Mutating a minibinder against a lizard interleukin family protein

The target is an interleukin family protein from Lacertinae, possibly a single domain of it: MQVFFSLFLCLLLPPVLGDRFFQFGPCSISMNIHEIRDGFGTIKKVIQARDPIRTASILHPHSLHNFQILDSCCLARSILRFYLDKVFRHCETGSLYINRKISGIANSFLSIEKKFRVCQDENMCNCGEEAINKYHQIIRNYEQMDVTLAAMKALGELDILLNWLEAY

The starting binder has 74 residues: GSSSEEEQAERDRQARFILEAFGKIVEDPDLDAEDLRYIIVDLTNGAEDVEDNPELVAMLEDLIAQAQAKLAAL

Here is the predicted structure of the unmutated complex.
Amino acid sequence: MQVFFSLFLCLLLPPVLGDRFFQFGPCSISMNIHEIRDGFGTIKKVIQARDPIRTASILHPHSLHNFQILDSCCLARSILRFYLDKVFRHCETGSLYINRKISGIANSFLSIEKKFRVCQDENMCNCGEEAINKYHQIIRNYEQMDVTLAAMKALGELDILLNWLEAY
Amino acid sequence: GSSSEEEQAERDRQARFILEAFGKIVEDPDLDAEDLRYIIVDLTNGAEDVEDNPELVAMLEDLIAQAQAKLAAL
Repeated sequence: MQVFFSLFLCLLLPPVLGDRFFQFGPCSISMNIHEIRDGFGTIKKVIQARDPIRTASILHPHSLHNFQILDSCCLARSILRFYLDKVFRHCETGSLYINRKISGIANSFLSIEKKFRVCQDENMCNCGEEAINKYHQIIRNYEQMDVTLAAMKALGELDILLNWLEAY
Repeated sequence: GSSSEEEQAERDRQARFILEAFGKIVEDPDLDAEDLRYIIVDLTNGAEDVEDNPELVAMLEDLIAQAQAKLAAL
């Protein structure tokens, strides 16, 4: 019952209760992307309206979607940690409703990052040069602007991240 | 390795930040029943993420109890 059987099982099973398995190289991750997307959807317009810059991107969706599958585990974990460390904590608003949604999303990210950590601890999460370079590009994009503006922009790009994660 | 201990400490700091944020949210006197039910679900889903740290488990359980008490009072 090797990796081969587990991959076939994930591909043949329908979605169950919103949680789905996603394959990042040898690492199979269970996530409820719909729940996160729904939570973000309730605040998306307000968050994106706070981002005045429409010609720049933290995540660069075009280059993210061209990324090779073998390094995807390392990059995915790195981006989740980026949001936890540098994004959510700089996005507190005057609205307790919006802050609750942000905290819920952060809680989901912490849970998902832990699952990637298990794969890392089992040496299943390869950090090749391409993943390292892409992550450093994201960090440079973040650091080129004011921290509050960069964090709000990155939060507003959550759809880009979710679309990318969902492709695996 | 030594990076494993640093990563656990970082995860605990991230979890504490999230629980402290929920603490501010639970204290809001204007929460309705739907808000409280979502908060309880969010906190319950996070229990596995902190199970290795007794202090964080205690924080999480206290927040759930507070939210449940507020929900029952509505």

The site is mostly helical. On the target, Leu84, Phe88, Leu96, Ala106 and Leu110 offer nonpolar surface, surrounded by basic residues such as Arg77, Arg81, Arg89, Arg100, Lys114 and Arg117 and a few acidic ones. The binder meets it with its first two helices and the loop between them. Every structure and binding effect described here is computed, and however reasonable it looks, none has been measured. Each round mutates the best design so far, called the parent.

Round 1 makes E48D/E51N. Binder Glu48, in the second helix, has a backbone hydrogen bond with target Lys114, which Glu51 in the following loop only brushes. Predicted affinity falls. The variant cannot be placed reliably on the target, so its contacts give no explanation, and the starting design remains the parent.

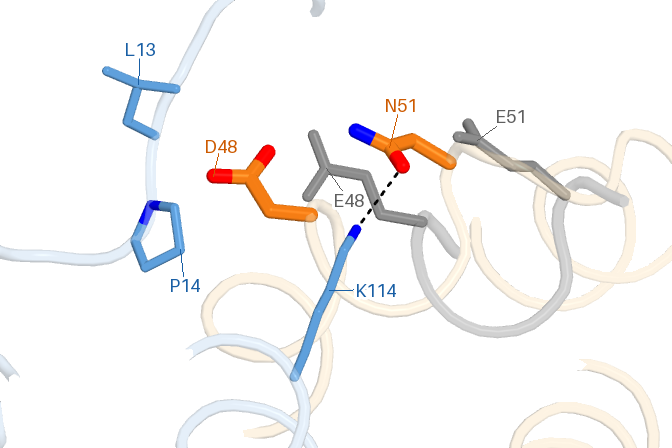
E48D/E51N with target Leu13, Pro14 and Lys114; in the close-ups, old side chains are gray, new ones orange and target residues blue. Dashes in these pictures mark polar contacts in a single prediction; the description keeps to bonds found in a majority of the models.

Round 2 tries E10G/R11N in the first helix. Binder Glu10 forms a salt bridge with target Arg81 but sits near the like charge of Asp85, while binder Arg11 lies against another positive residue, target Arg117. Predicted affinity hardly moves, and the parent stays. Gly10 has no stable contact, Asn11 grazes target Leu110, Glu113 and Arg117, and binder Glu7 loses its salt bridge to Arg117. Lost attraction may offset the relief from repulsion.

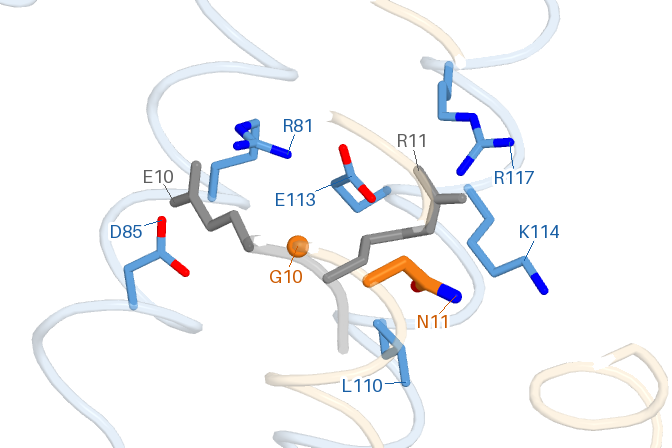
E10G/R11N with target Arg81, Asp85, Leu110, Glu113, Lys114 and Arg117.

In round 3, E7D/A21H changes two first-helix residues: Glu7, which pairs with target Arg77 and Arg117, and Ala21, which just reaches target Ser103. Binding is predicted to stay about the same, so neither mutation is kept. Asp7 pairs with target Arg77 and Arg81, and His21 rests against target Asn99 and hydrogen bonds to Ser103. With several arginines nearby, a shorter acid can apparently find another partner.

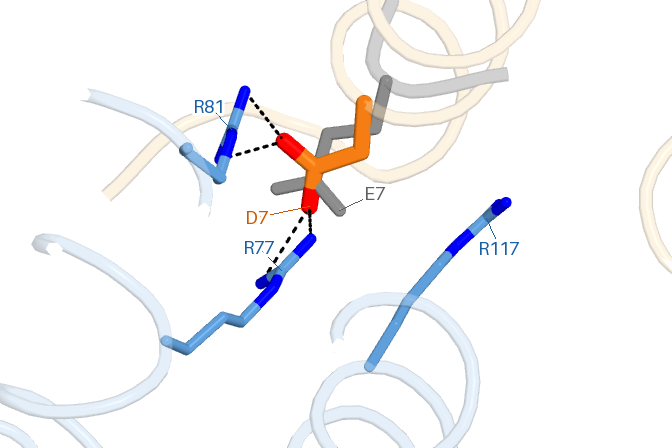
E7D with target Arg77, Arg81 and Arg117.

Round 4 is E10D alone, shortening the binder acid that sits between target Arg81 and Asp85. Predicted affinity is essentially unchanged, as is the parent. Asp10 keeps both the salt bridge and the unfavorable acidic neighbor, which probably leaves the balance where it was.

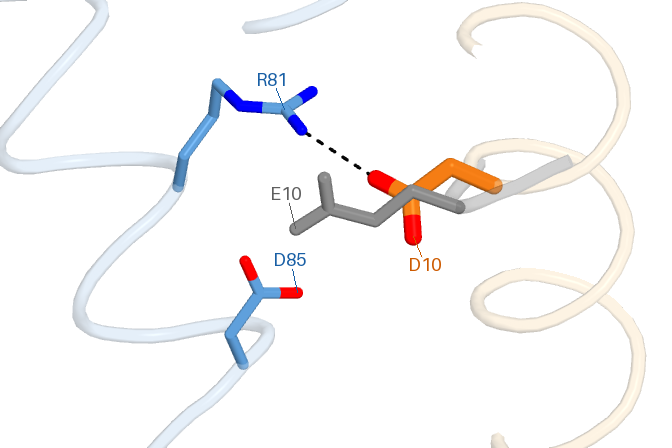
E10D with target Arg81 and Asp85.

Round 5 introduces E7Q/Q8L, replacing the binder glutamate that bridges target Arg77 and Arg117 and a glutamine in faint contact with Arg117. The pair is predicted to weaken binding and is dropped. The modelled placement is too uncertain to read. Losing the negative charge, which Asp7 preserved, is a plausible cause, though Leu8 could also contribute.

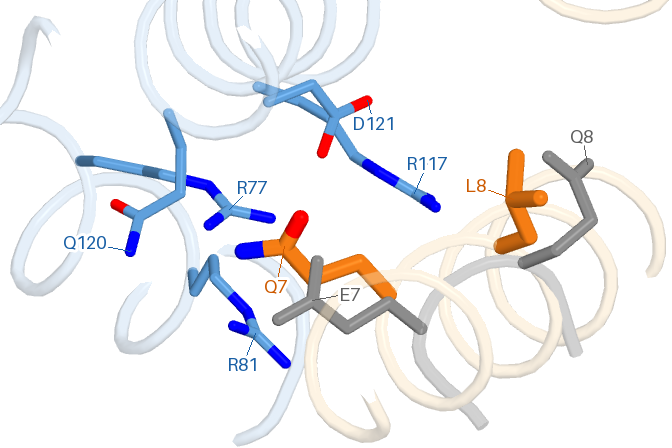
E7Q/Q8L, overlaid on the parent's pose, with target Arg77, Arg81, Arg117, Gln120 and Asp121.

Round 6 brings F22L/D28V. Binder Phe22, in the first helix, lies against target Ser103, and Asp28, in the connecting loop, against target Leu96. Predicted affinity drops, and the parent is retained. No dependable complex emerges. A smaller side chain at 22 might leave a gap, or valine might suit the loop poorly, but the effects cannot be separated.

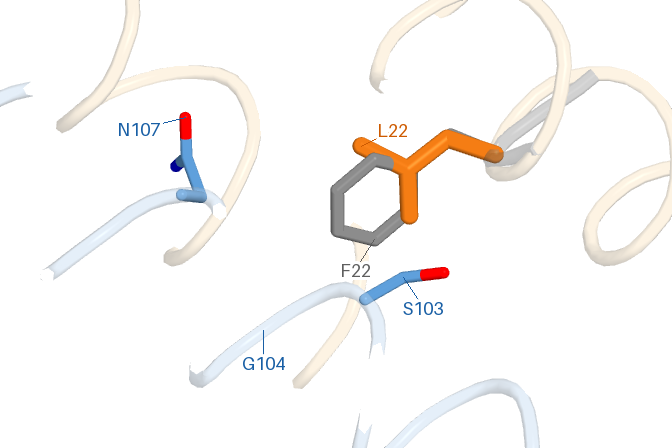
F22L, overlaid on the parent's pose, with target Ser103, Gly104 and Asn107.

Round 7 tests R11F, at the binder arginine pressed against target Arg117. Predicted affinity rises sharply, and this variant becomes the parent. Phe11 settles against target Leu110 and Lys114. Elsewhere, binder Gln14 gains a hydrogen bond to target Arg89 and binder Asp49 bonds to Ser111 and Lys114, while the Glu7 link to Arg117 and the Glu48 link to Lys114 disappear.

The likely explanation is that the ring both removes a repulsion and covers nonpolar surface, including the hydrocarbon part of the lysine. Asn11 also removed the charge without a predicted gain, which suggests that packing matters, although that variant carried E10G too.

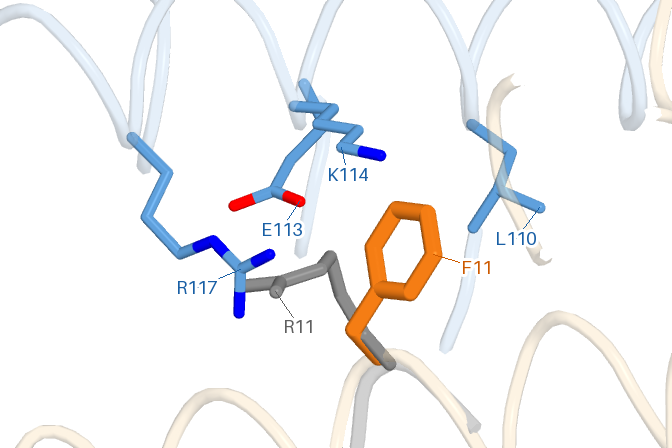
R11F with target Leu110, Glu113, Lys114 and Arg117.

Round 8 makes L31Y in the connecting loop, where the parent's leucine contacts target Leu96. This is predicted to weaken binding greatly, and Leu31 stays. The variant has no trustworthy position on the target. Tyrosine may be too bulky or too polar for this spot, or may disturb the loop itself.

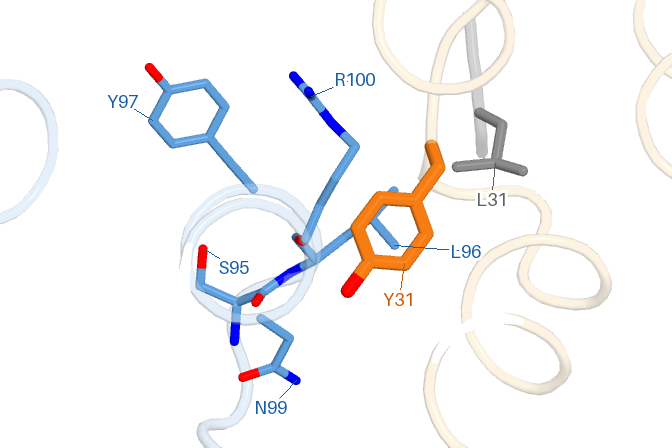
L31Y, overlaid on the parent's pose, with target Ser95, Leu96, Tyr97, Asn99 and Arg100.

Round 9 applies D35Q/D42F to the second helix. Binder Asp35 lies against target Arg100 and forms a salt bridge with it, and binder Asp42 has a backbone hydrogen bond with target Asn107. Predicted affinity falls steeply, so both are discarded. Again the arrangement is uncertain. Glutamine cannot supply the charge for the salt bridge, and phenylalanine may crowd the target helix; either could be responsible.

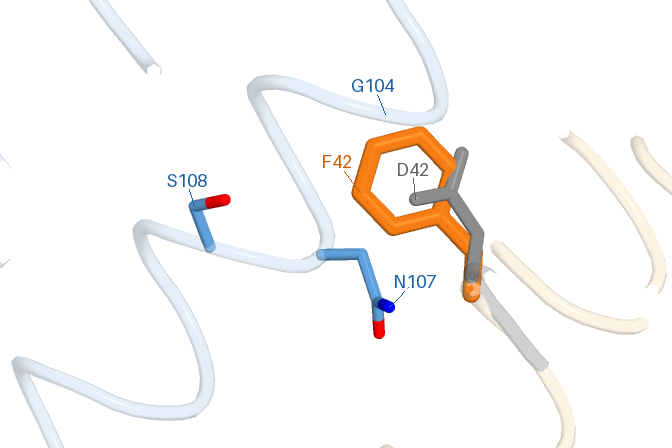
D42F, overlaid on the parent's pose, with target Gly104, Asn107 and Ser108.

Round 10 combines D42Q/D49T in the same helix. Binder Asp42 has its bond with target Asn107, while binder Asp49 contacts target Ser111 and Lys114, hydrogen bonding with each. Together they are predicted to strengthen binding, and both pass into the new parent. Gln42 keeps the Asn107 bond and reaches target Gly104. Thr49 fits against target Leu110 and Ser111 and retains the backbone bond with Lys114, which binder Glu48 also regains. Neutral side chains may be easier to bury here than aspartates, but neither mutation can be credited alone.

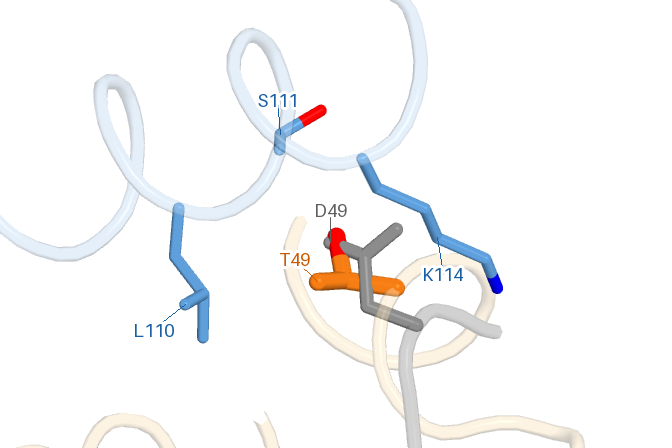
D49T with target Leu110, Ser111 and Lys114.

Round 11 returns to the first helix with E10P/Q14Y. In the current parent, Glu10 sits near target Asp85, and Gln14 touches target Leu84 and hydrogen bonds to Asp85. There is no appreciable change in predicted affinity, and the pair is left behind. Pro10 makes no lasting contact, while Tyr14 spreads over target Leu84, Asp85 and Leu110. The added packing may be cancelled by the lost hydrogen bond or by proline straining the helix.

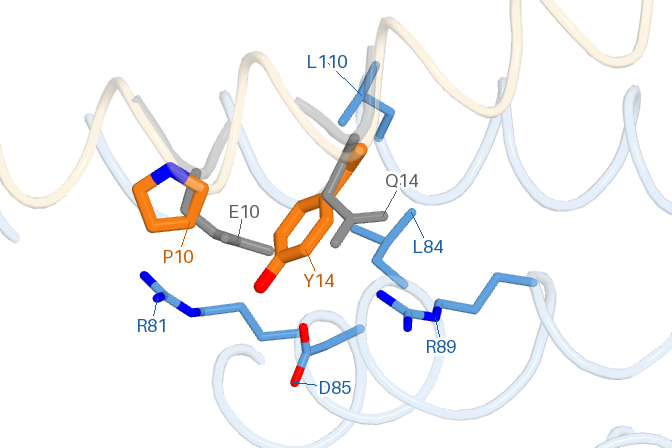
E10P/Q14Y with target Arg81, Leu84, Asp85, Arg89 and Leu110.

Round 12 tries F17W/L74F. Binder Phe17, in the first helix, leans on target Arg89, whereas Leu74 at the binder's end has no consistent target contact. Predicted affinity holds level, and the parent stands. Trp17 reaches target Phe88 and Ala106 as well as Arg89, and Phe74 remains uninvolved. There seems to be room for a larger ring at 17, without a clear benefit.

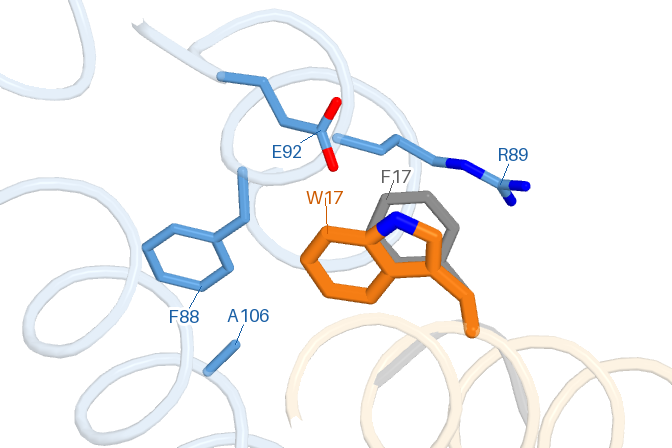
F17W with target Phe88, Arg89, Glu92 and Ala106.

Round 13 replaces two binder loop aspartates with D28F/D52Y. Asp28 touches target Leu96, and Asp52 skims target Lys114. A large fall in predicted affinity rules the pair out. The new rings keep much the same contacts; binder Ile25 and Leu31 now meet target Leu96, and binder Ile39 leaves Arg100. These shifts do little to explain so large a loss. Both hydrophobic replacements of Asp28 occur in losing pairs, so the aspartate may help shape the loop.

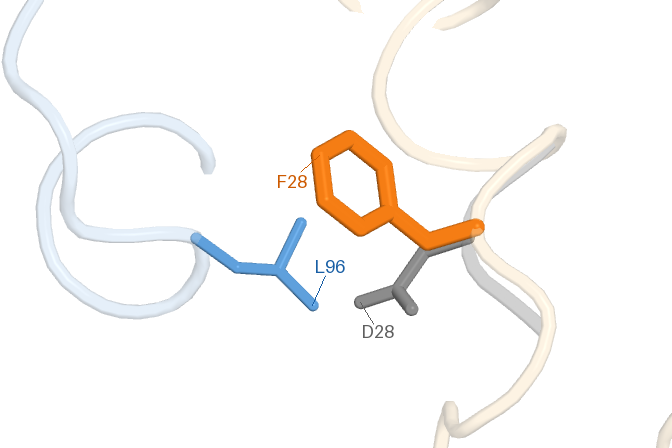
D28F with target Leu96.

Round 14 makes Y38K/I39Y in the second helix. Both original binder residues lie against target Arg100, and Tyr38 also reaches Lys101. Binding is predicted to be much weaker, and the parent is kept. Lys38 puts a positive charge beside target Lys101, while Tyr39 contacts Arg100 and hydrogen bonds to it. Binder Asp35 loses its packing against Arg100, and Gln42 its contact with Gly104. Repulsion and lost aromatic packing probably outweigh the new bonds, though the bulk of Tyr39 may share the blame.

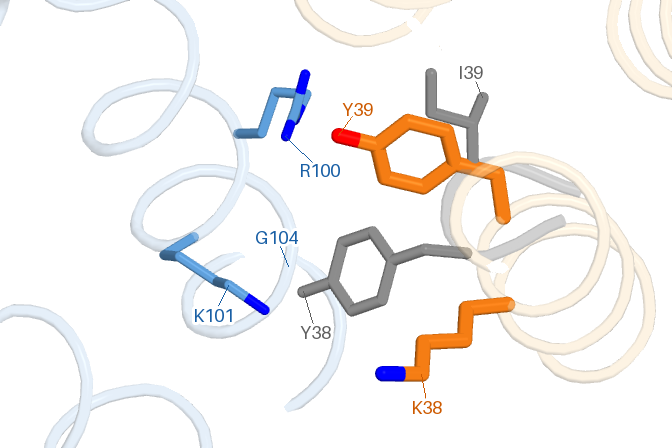
Y38K/I39Y with target Arg100, Lys101 and Gly104.

Round 15 alters the middle of the first helix with F17N/I18M. Binder Phe17 rests on target Arg89, and Ile18 nestles among target Ala106, Asn107 and Leu110. Predicted affinity declines markedly, and neither is adopted. Asn17 scarcely reaches Arg89, and Met18 keeps Asn107 and Leu110 but loses Ala106. Both changes thin the central packing, the likely source of the loss.

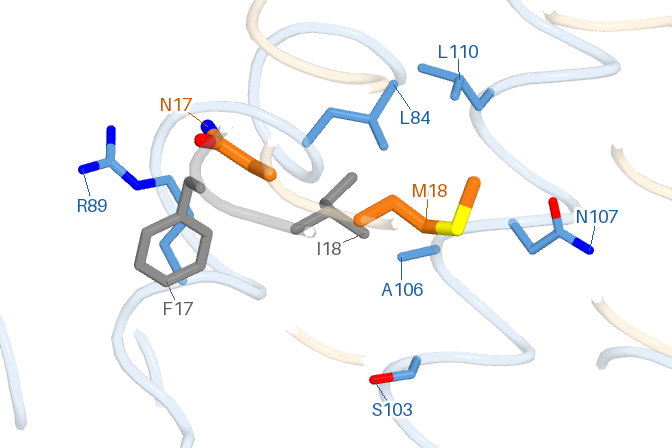
F17N/I18M with target Leu84, Arg89, Ser103, Ala106, Asn107 and Leu110.

Round 16 introduces Q14N/A21Q in the same helix. Binder Gln14 contacts target Leu84 and hydrogen bonds to Asp85, and Ala21 has only a slight contact with target Ser103. Predicted affinity rises, making this variant the parent. Asn14 stays against Leu84 but bonds to target Arg89, while Gln21 lightly touches target Glu92 and Ser103. Binder Phe17 now meets target Phe88, binder Lys24 pairs with Glu92, and binder Glu7 lies against Arg81. The helix may be seated better overall, through either mutation or both.

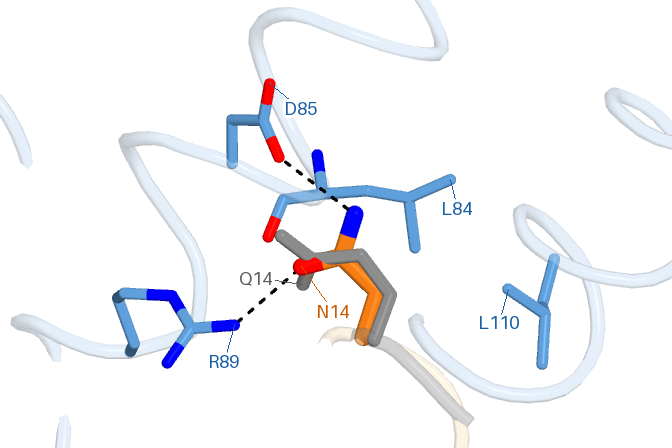
Q14N with target Leu84, Asp85, Arg89 and Leu110.

Round 17 tests I25T/N45Q. Binder Ile25, in the first helix, lies against target Arg100, and Asn45, in the second, grazes target Glu35 and Asn107. Predicted affinity is about the same, so the parent is unchanged. Thr25 keeps the Arg100 contact and adds a hydrogen bond, perhaps compensating for its smaller nonpolar surface, while Gln45 remains marginal.

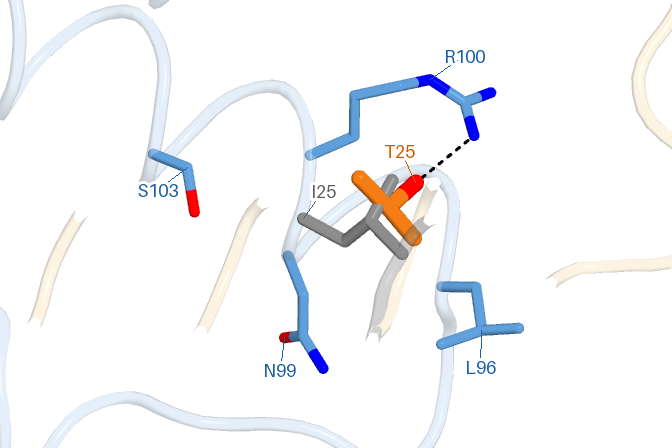
I25T with target Leu96, Asn99, Arg100 and Ser103.

The best design is the one from round 16, carrying R11F/Q14N/A21Q/D42Q/D49T. Its interface is modelled with confidence, and its predicted affinity is far above that of the start: GSSSEEEQAEFDRNARFILEQFGKIVEDPDLDAEDLRYIIVQLTNGAETVEDNPELVAMLEDLIAQAQAKLAAL

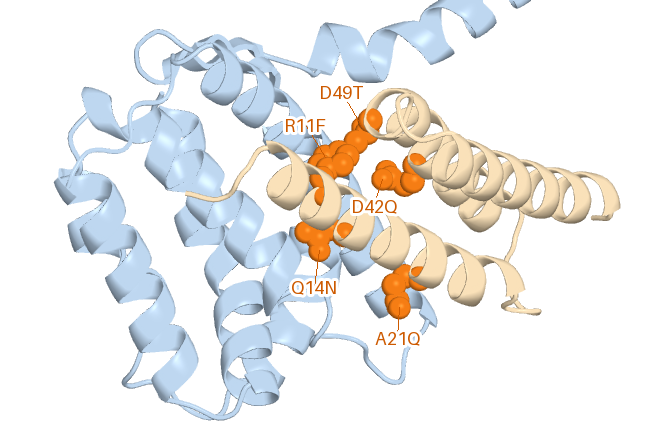
The final complex, with the target pale blue, the binder pale orange and side chains that differ from the start as orange spheres.

For this target, the predictions favor nonpolar packing along the binder's first helix: an aromatic ring at 11 against target Leu110 and Lys114, another at 17 against Phe88 and Arg89, and isoleucine at 18 against Ala106, Asn107 and Leu110. Phe11 is the only gain traced to a single mutation. They also favor keeping binder Phe22, and keeping Asp35, Tyr38 and Ile39 around target Arg100, with an acid at 7 facing target Arg77 and Arg81.

Neutral polar side chains are favored as pairs, binder Asn14 with Gln21 and Gln42 with Thr49, while positions 10, 25 and 45 appear tolerant. The changes to avoid, mostly inferred from paired mutations, are positive charges beside target Arg117 or Lys101, neutralizing binder Glu7 or Asp35, shrinking the ring at 17, and putting hydrophobic or bulkier residues at loop positions 28 and 31.